Student: The antibody Fv here covers a partly helical, partly looped surface of an NAD(P)-binding protein from Leotiomycetes, where aromatic and aliphatic side chains mix with histidines and charged groups.

The target sequence is: MASRKLILTISASLHLAGHPISSILSKQWSLAPPELSSRFENIGYQVDPTDPNTVSGLRKVIKERQWDGIIFGWCIRGHVEFTELFEKLVQVAFKELIKNRNGRVEGNEVKVMFCEGPGGLVKAVARNFPGGL

The starting antibody is: VH: EVQLVESGGGLVQPGGSLRLSCAASGFTFDDYLMHWVRQAPGKGLEWVASIFVYLDGTSYADSVKGRFTISADTSKNTAYLQMNSLRAEDTAVYYCARSDLSPPNPTNYFEYWGQGTLVTVSS VL: DIQMTQSPSSLSASVGDRVTITCRASQSIIDFLAWYQQKPGKAPKLLIYSASYLQSGVPSRFSGSRSGTDFTLTISSLQPEDFATYYCQQYLTVPTTFGQGTKVEIK

Here is the predicted structure of the unmutated complex.
Amino acid sequence: MASRKLILTISASLHLAGHPISSILSKQWSLAPPELSSRFENIGYQVDPTDPNTVSGLRKVIKERQWDGIIFGWCIRGHVEFTELFEKLVQVAFKELIKNRNGRVEGNEVKVMFCEGPGGLVKAVARNFPGGL
Amino acid sequence: EVQLVESGGGLVQPGGSLRLSCAASGFTFDDYLMHWVRQAPGKGLEWVASIFVYLDGTSYADSVKGRFTISADTSKNTAYLQMNSLRAEDTAVYYCARSDLSPPNPTNYFEYWGQGTLVTVSS
Amino acid sequence: DIQMTQSPSSLSASVGDRVTITCRASQSIIDFLAWYQQKPGKAPKLLIYSASYLQSGVPSRFSGSRSGTDFTLTISSLQPEDFATYYCQQYLTVPTTFGQGTKVEIK
Repeated sequence: MASRKLILTISASLHLAGHPISSILSKQWSLAPPELSSRFENIGYQVDPTDPNTVSGLRKVIKERQWDGIIFGWCIRGHVEFTELFEKLVQVAFKELIKNRNGRVEGNEVKVMFCEGPGGLVKAVARNFPGGL
Repeated sequence: EVQLVESGGGLVQPGGSLRLSCAASGFTFDDYLMHWVRQAPGKGLEWVASIFVYLDGTSYADSVKGRFTISADTSKNTAYLQMNSLRAEDTAVYYCARSDLSPPNPTNYFEYWGQGTLVTVSS
Repeated sequence: DIQMTQSPSSLSASVGDRVTITCRASQSIIDFLAWYQQKPGKAPKLLIYSASYLQSGVPSRFSGSRSGTDFTLTISSLQPEDFATYYCQQYLTVPTTFGQGTKVEIK
């Protein structure tokens, strides 16, 4: 049984918009073609910008699994108010991805991805993991 | 030019229903968050509800959950607020507002406001 | 929910005065703070976003600043058209919440 590619999506959607990232991901992937959605498991990390431990929480989540891709959600990158938080989240993700390179085959690097909004989540994955290859 | 025009306000009895409309022009409706914000006579501002039209994603203040429904019709470039089970404390001027999700200023502050429509809930 | 405590509730000032209004958040909101001006019978007008960024078309006598959870709106030289009620808004966390308002009146 072929395993699905594992994607982490990082978002502050609950605090900014009142919608958990898990709900956004579920809705967006339900709209995707089945041949695309069957290839990916997309798990959300809910950033809490009011929690001083939210950055270390991301580090823990990244360490728990072997990720094939990480999406930094538009709601964090698109807010100038989050510049320092975004920097810290990127730094933590980069550091943990470097540590976890052991055992990866050449050409199977973790994809760091961005989307321009919730509707761009599936498109970001599709352009970075071309189908049928 | 961005314009927001509310309509549908009026006098209604407690327990009654009313539907507000916000007709928008001058922008692509799908790219924005649309909001309702109310102001009771002589009082401050209170956020009521929001819709992200692209996702059909909605959120509500606790004071109106289960009674009010925000919606949008992109073919008419119009947002709606269906208000049911109205109470005296719902009496306010209701403003339609927009916030921008497009770069460079994706945000939940209210850049554009309509002129408001008055809802009075009185027996 | 994040509460915004605005002070003073009202003030009297003369044309040319420097006016300072403060808003305190009940917890960190980073720079997710906007300021609005509202004149009687009119909709609010956005003045400042991201705590200190001036909205296009707003006169440069308006400025905003932050120190921790304390936010300040300053009018450096009050003009006749500035007599209004001013509101702060936090927009980091739903529900977005406003201060109670500060009425600036002519002395």

How should I read the changes?

Tutor: All structures and binding effects here are computed, and none of these antibodies has been made or assayed. H: and L: mark the antibody's heavy and light chains, while unprefixed residues belong to the target. Numbering runs sequentially along each chain. Each step is compared with the working design, meaning the best so far.

Student: What does H:N108F do in CDR-H3?

Tutor: It is expected to reduce affinity sharply. The asparagine hydrogen-bonds to the backbone of L16, and with phenylalanine no reliable binding pose emerges. The ring cannot make that bond and may also be too bulky.

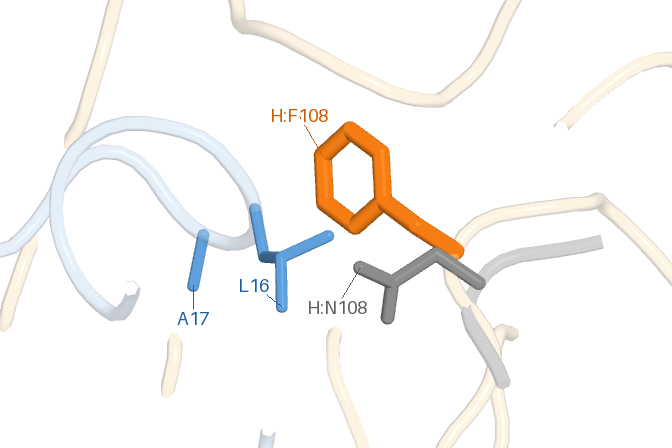
H:N108F beside L16 and A17, with the old side chain gray, the new one orange and target residues blue. The close-ups each come from a single predicted structure, whose polar contacts are dashed; the description keeps to bonds found in a majority of the models.

Student: What about H:S59T, L:Y91M and L:L92V together?

Tutor: The combination is predicted to be deleterious. In CDR-L3, L:Y91 hydrogen-bonds to E81 and L:L92 rests against P49 and F82, while H:S59 in CDR-H2 only grazes A17 and H19. Methionine lacks the hydroxyl and valine has less reach than leucine, but the variant's placement is uncertain and no replacement can be blamed individually.

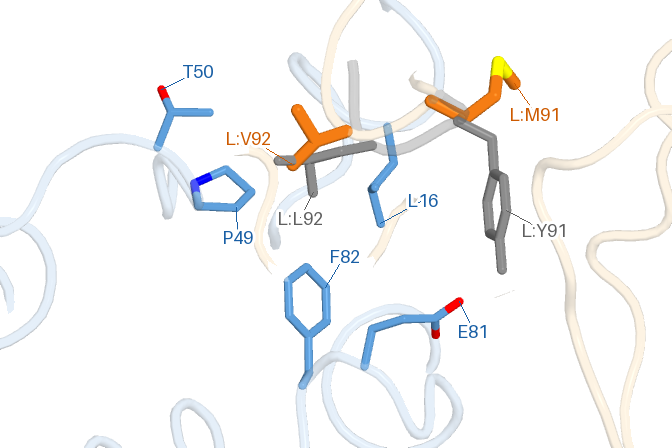
L:L92V and L:Y91M with L16, P49, T50, E81 and F82.

Student: And L:F32S, in CDR-L1?

Tutor: That is predicted to be strongly deleterious. The phenylalanine lies against L16, H79, E81 and F82, whereas the serine variant has no dependable pose. A small polar group probably leaves that broad patch uncovered.

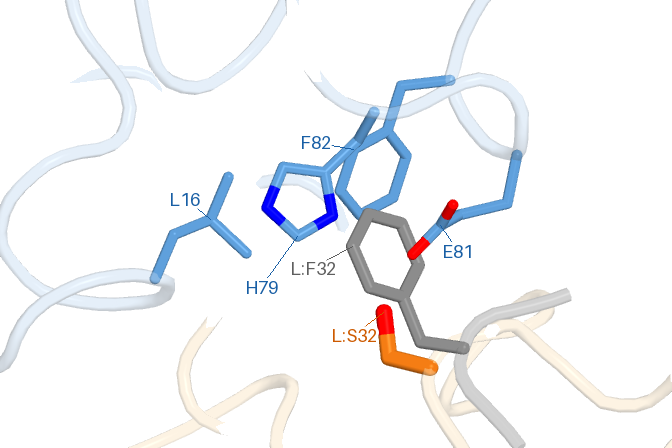
L:F32S among L16, H79, E81 and F82.

Student: How does H:T107V fare in CDR-H3?

Tutor: It is expected to reduce affinity greatly. The threonine merely brushes H79, so its contacts do not explain why the variant cannot be placed reliably. Valine trades a hydroxyl for a methyl, and that hydroxyl may help shape the loop.

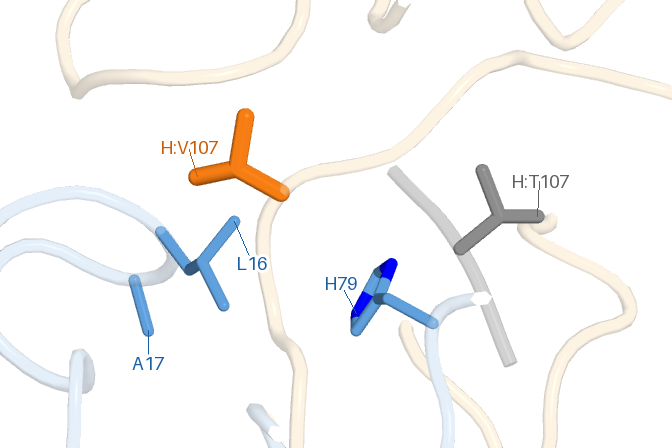
H:T107V overlaid on the earlier pose, near L16, A17 and H79.

Student: What happens with H:P103V in the same loop?

Tutor: The prediction is strongly deleterious. The proline has only marginal contact with W74, yet valine leaves the binding mode unresolved. Proline restricts its backbone, so I would suspect a change in loop conformation.

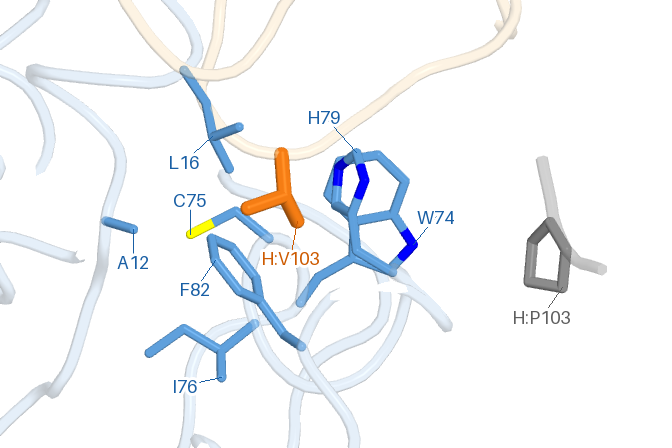
H:P103V overlaid on the earlier pose, with target residues including W74, C75 and H79.

Student: And its neighbor, H:P104T?

Tutor: This step is expected to reduce affinity, though less severely. The proline only skims G78, and the threonine variant gives no trustworthy pose. Contacts again explain little; a branched side chain may suit this bend poorly.

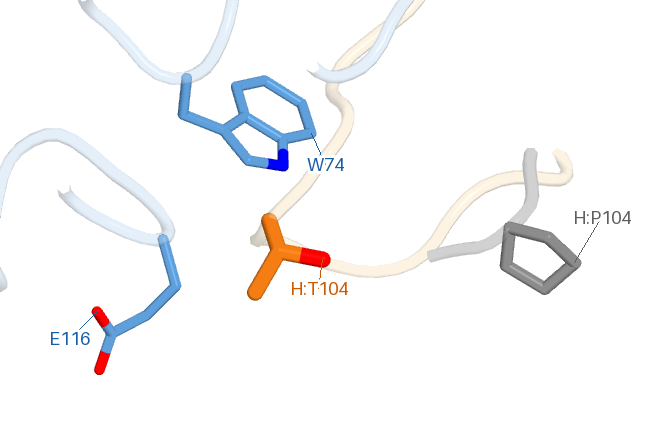
H:P104T overlaid on the earlier pose, near W74 and E116.

Student: What does L:F32I give?

Tutor: It is predicted to be highly deleterious. The ring's contacts with L16, H79, E81 and F82 give way to an uncertain pose, as with serine. Hydrophobicity alone seems insufficient, and the flat aromatic shape probably matters.

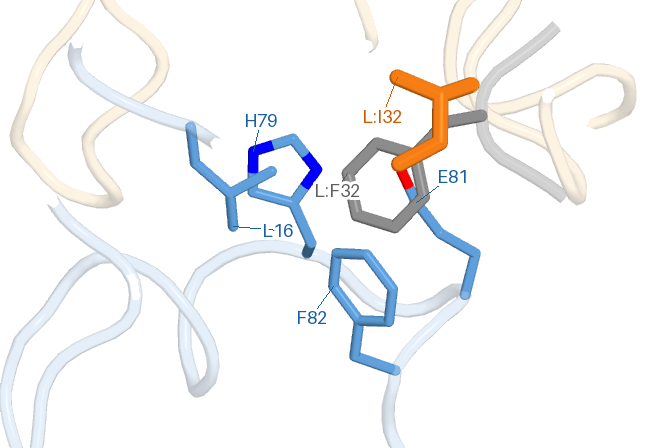
L:F32I among L16, H79, E81 and F82.

Student: How about L:Y91R?

Tutor: Arginine there is expected to reduce affinity. It could in principle pair with E81, the tyrosine's hydrogen-bond partner, but no convincing pose appears. Complementary charge apparently cannot stand in for the tyrosine's geometry.

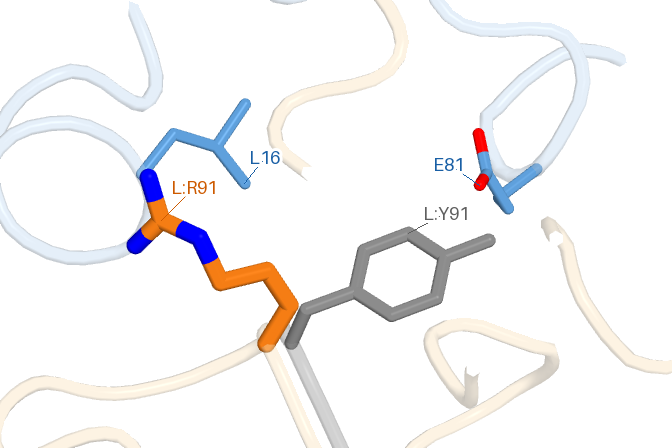
L:Y91R beside L16 and E81.

Student: What comes of H:L55I in CDR-H2?

Tutor: It is expected to enhance affinity, and it enters the working design. Leucine contacts Q28 and P118 and makes a backbone hydrogen bond to K27; isoleucine instead nestles against H19, I24 and K27. Elsewhere, H:L33 meets A17, H:Y54 hydrogen-bonds to Q28 and H:G57 gains a backbone hydrogen bond to H19, although H:P106 loses its own to H79. Branching closer to the backbone may seat CDR-H2 more snugly against this helix and the adjoining loop.

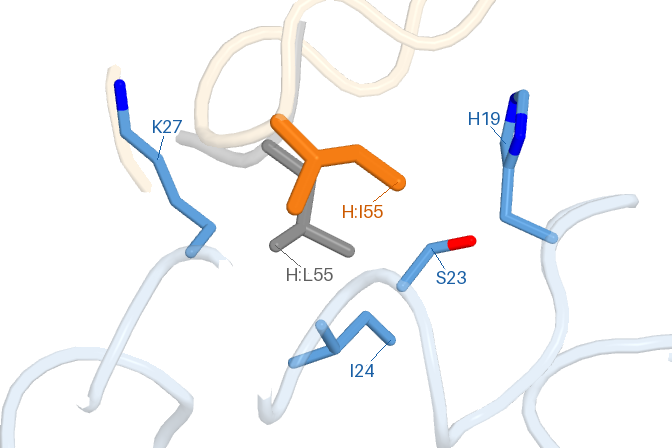
H:L55I with H19, S23, I24 and K27, the old binder overlaid on the new pose.

Student: With that isoleucine present, what does L:Y91R do?

Tutor: It is again predicted to be deleterious. The tyrosine's bond to E81 disappears, and arginine only grazes H15 and L16. H:Y109 picks up a hydrogen bond to E81 and L:Y53 reaches V80, but L:F32 leaves H79, and H15 loses both its packing with L:T93 and its backbone bond with L:V94. The gains seem not to repay this disturbance of the light chain.

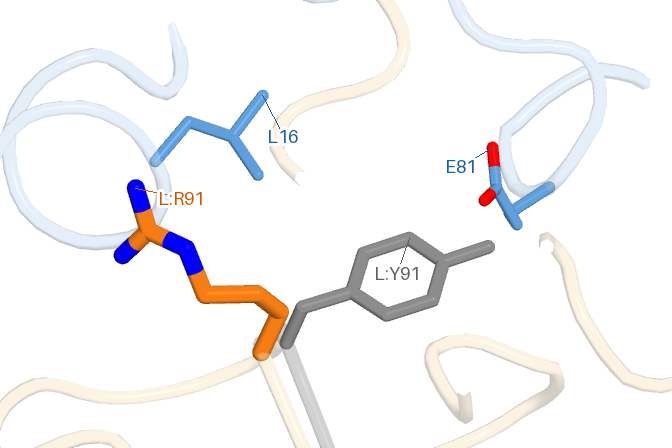
L:Y91R shown with L16 and E81.

Student: What about combining H:F52H, H:Y54R and L:S50H?

Tutor: Together they are expected to reduce affinity substantially. In the working design, H:F52 lies against H19 and P118, H:Y54 contacts P118 and hydrogen-bonds to Q28, and L:S50 in CDR-L2 hydrogen-bonds to E81. The variant has no reliable placement. More polar groups near P118 or crowding at E81 could each contribute, and this step cannot separate them.

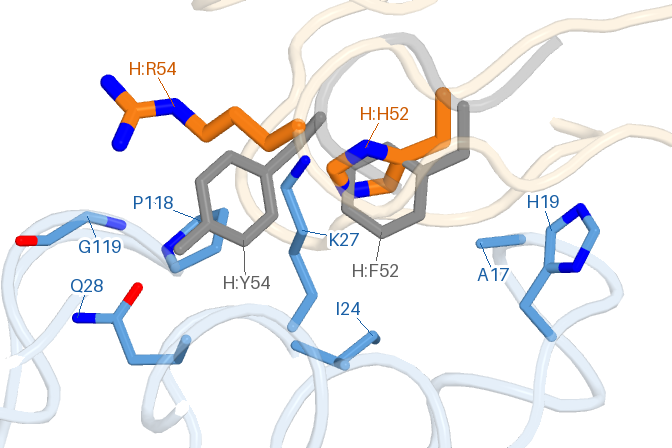
H:Y54R and H:F52H overlaid on the earlier pose, with target residues including H19, Q28 and P118.

Student: And H:Y54E with H:L101V and L:D31K?

Tutor: That set is predicted to be deleterious. Glutamate exchanges the tyrosine's contacts with Q28 and P118 for a hydrogen bond to the G119 backbone. H:L101 has a backbone hydrogen bond to W74, while valine makes no lasting contact. Lysine touches E81 as the aspartate does. H:I55 gains P118, but H:L33 loses A17 and H:G57 its bond to H19. The losses plausibly dominate, though their shares are unknown.

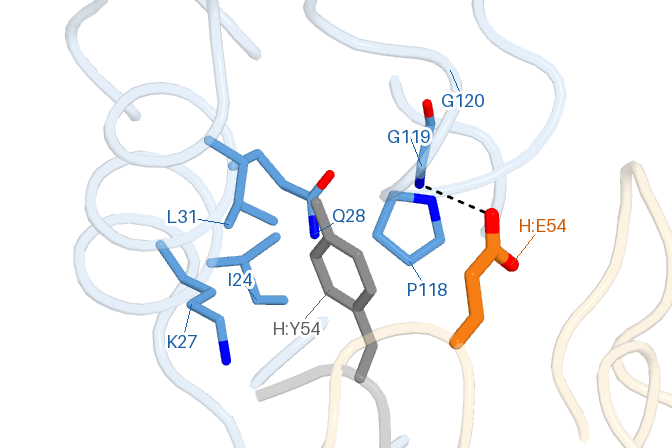
H:Y54E with target residues including Q28, P118 and G119.

Student: How do H:S102G, H:P104G and L:D31S fare?

Tutor: They are predicted to be beneficial, and all are carried forward. H:S102G gives up a faint contact with W74, and H:P103 stops packing there. H:G104 lightly touches W74, E116, G117 and P118, where the proline in the working design has no persistent contact. L:D31S loosens contact with E81 but removes a negative charge beside it. Less repulsion or a more adaptable CDR-H3 might help, but the contacts offer no clear explanation, and the credit belongs to the group.

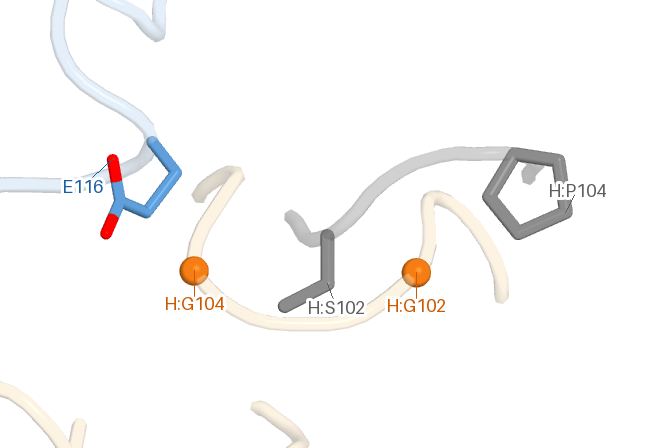
H:P104G and H:S102G near E116, the old binder overlaid on the new pose.

Student: What is the effect of H:N105P in CDR-H3?

Tutor: This replacement is expected to enhance affinity and joins the working design. The asparagine's hydrogen bond to H79 gives way to a proline ring pressed against W74, C75, G78 and H79. H:F52 also gains contact with A17, and H:S59 bonds to that residue's backbone, while L:F32 loses L16 and L:V94 loses G18. A compact nonpolar ring probably fits this patch well, and may steady the loop too.

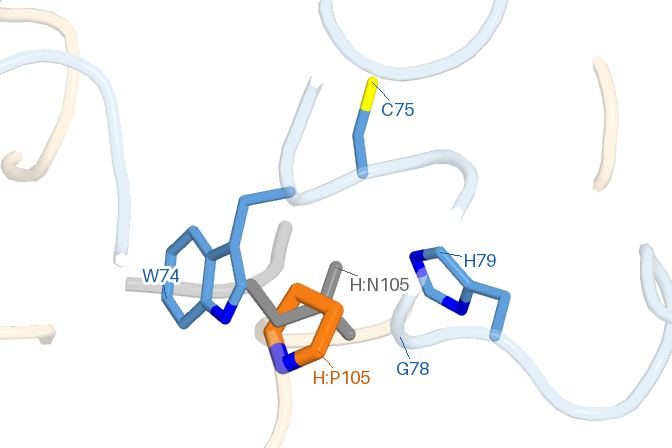
H:N105P with W74, C75, G78 and H79.

Student: What about H:I55G?

Tutor: Glycine there is predicted to be severely deleterious. Isoleucine now covers H19, I24 and P118, whereas glycine scarcely reaches K27. L:F32 regains L16, but H:S59 loses its bond to A17. Taken with the leucine comparison, this suggests that both nonpolar bulk and its shape count here.

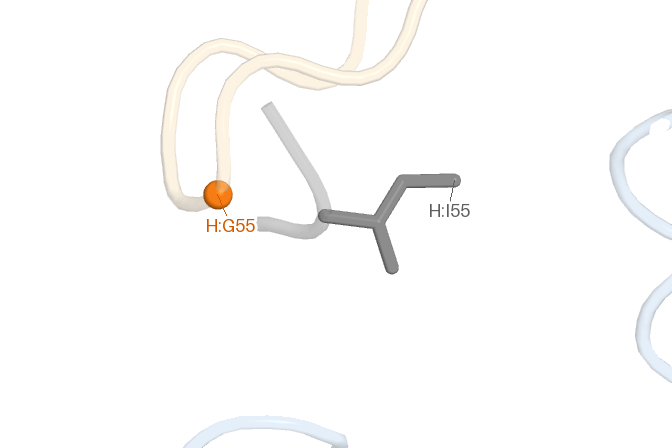
H:I55G, the old binder overlaid on the new pose, with no target residue near enough to draw.

Student: And L:F32W?

Tutor: It is expected to reduce affinity markedly. Phenylalanine sits against H79, E81 and F82, and with tryptophan the pose becomes uncertain. Since serine and isoleucine also fare badly, the site seems to need an aromatic ring of limited size.

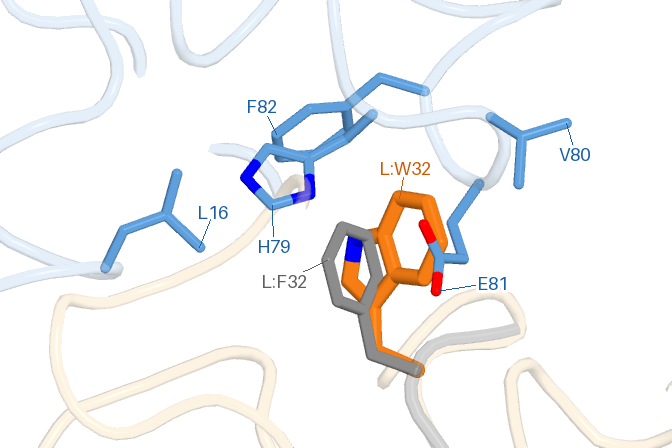
L:F32W overlaid on the earlier pose, near L16, H79, V80, E81 and F82.

Student: Which design comes out best overall?

Tutor: The one carrying H:L55I, H:S102G, H:P104G, H:N105P and L:D31S. Together these are expected to enhance affinity greatly over the start, and the interface is predicted with confidence.

Its sequence is: VH: EVQLVESGGGLVQPGGSLRLSCAASGFTFDDYLMHWVRQAPGKGLEWVASIFVYIDGTSYADSVKGRFTISADTSKNTAYLQMNSLRAEDTAVYYCARSDLGPGPPTNYFEYWGQGTLVTVSS VL: DIQMTQSPSSLSASVGDRVTITCRASQSIISFLAWYQQKPGKAPKLLIYSASYLQSGVPSRFSGSRSGTDFTLTISSLQPEDFATYYCQQYLTVPTTFGQGTKVEIK

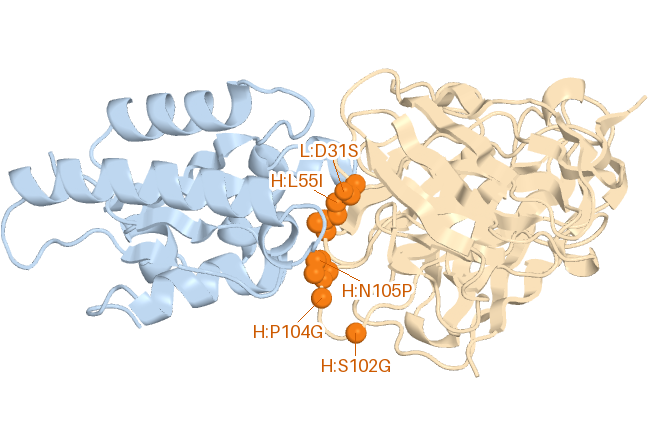
The whole final complex, with the target pale blue, the binder pale orange and side chains that differ from the start as orange spheres.

Student: So what does this target want from a binder?

Tutor: The predictions favor closely fitted nonpolar side chains supported by well-placed hydrogen bonds. In CDR-H2, that means H:I55 against H19, I24 and P118, with aromatic H:F52 on A17 and H:Y54 on P118. Around them, H:D56 forms a salt bridge with K27, H:T58 makes a backbone bond to H19, and H:S59 bonds to the A17 backbone.

In CDR-H3, they favor the compact rings of H:P105 and H:P106 on W74, and the amide of H:N108 at the L16 backbone. H:G102 and H:G104 are supported only as a set with L:S31.

On the light chain, the favored arrangement has L:F32 against H79, E81 and F82, aliphatic L:I30 and L:L92 on F82, and the hydroxyl-bearing L:S50 and L:Y91 bonded to E81. L:V94 holds H15 backbone to backbone.

The predictions argue against resizing the L:F32 ring, stripping the side chain from H:I55, putting a bulky ring at H:N108 or exchanging L:Y91 for arginine. They also favor keeping H:P103 and H:T107, where valine is predicted to be very costly even though neither starting residue makes much contact with the target.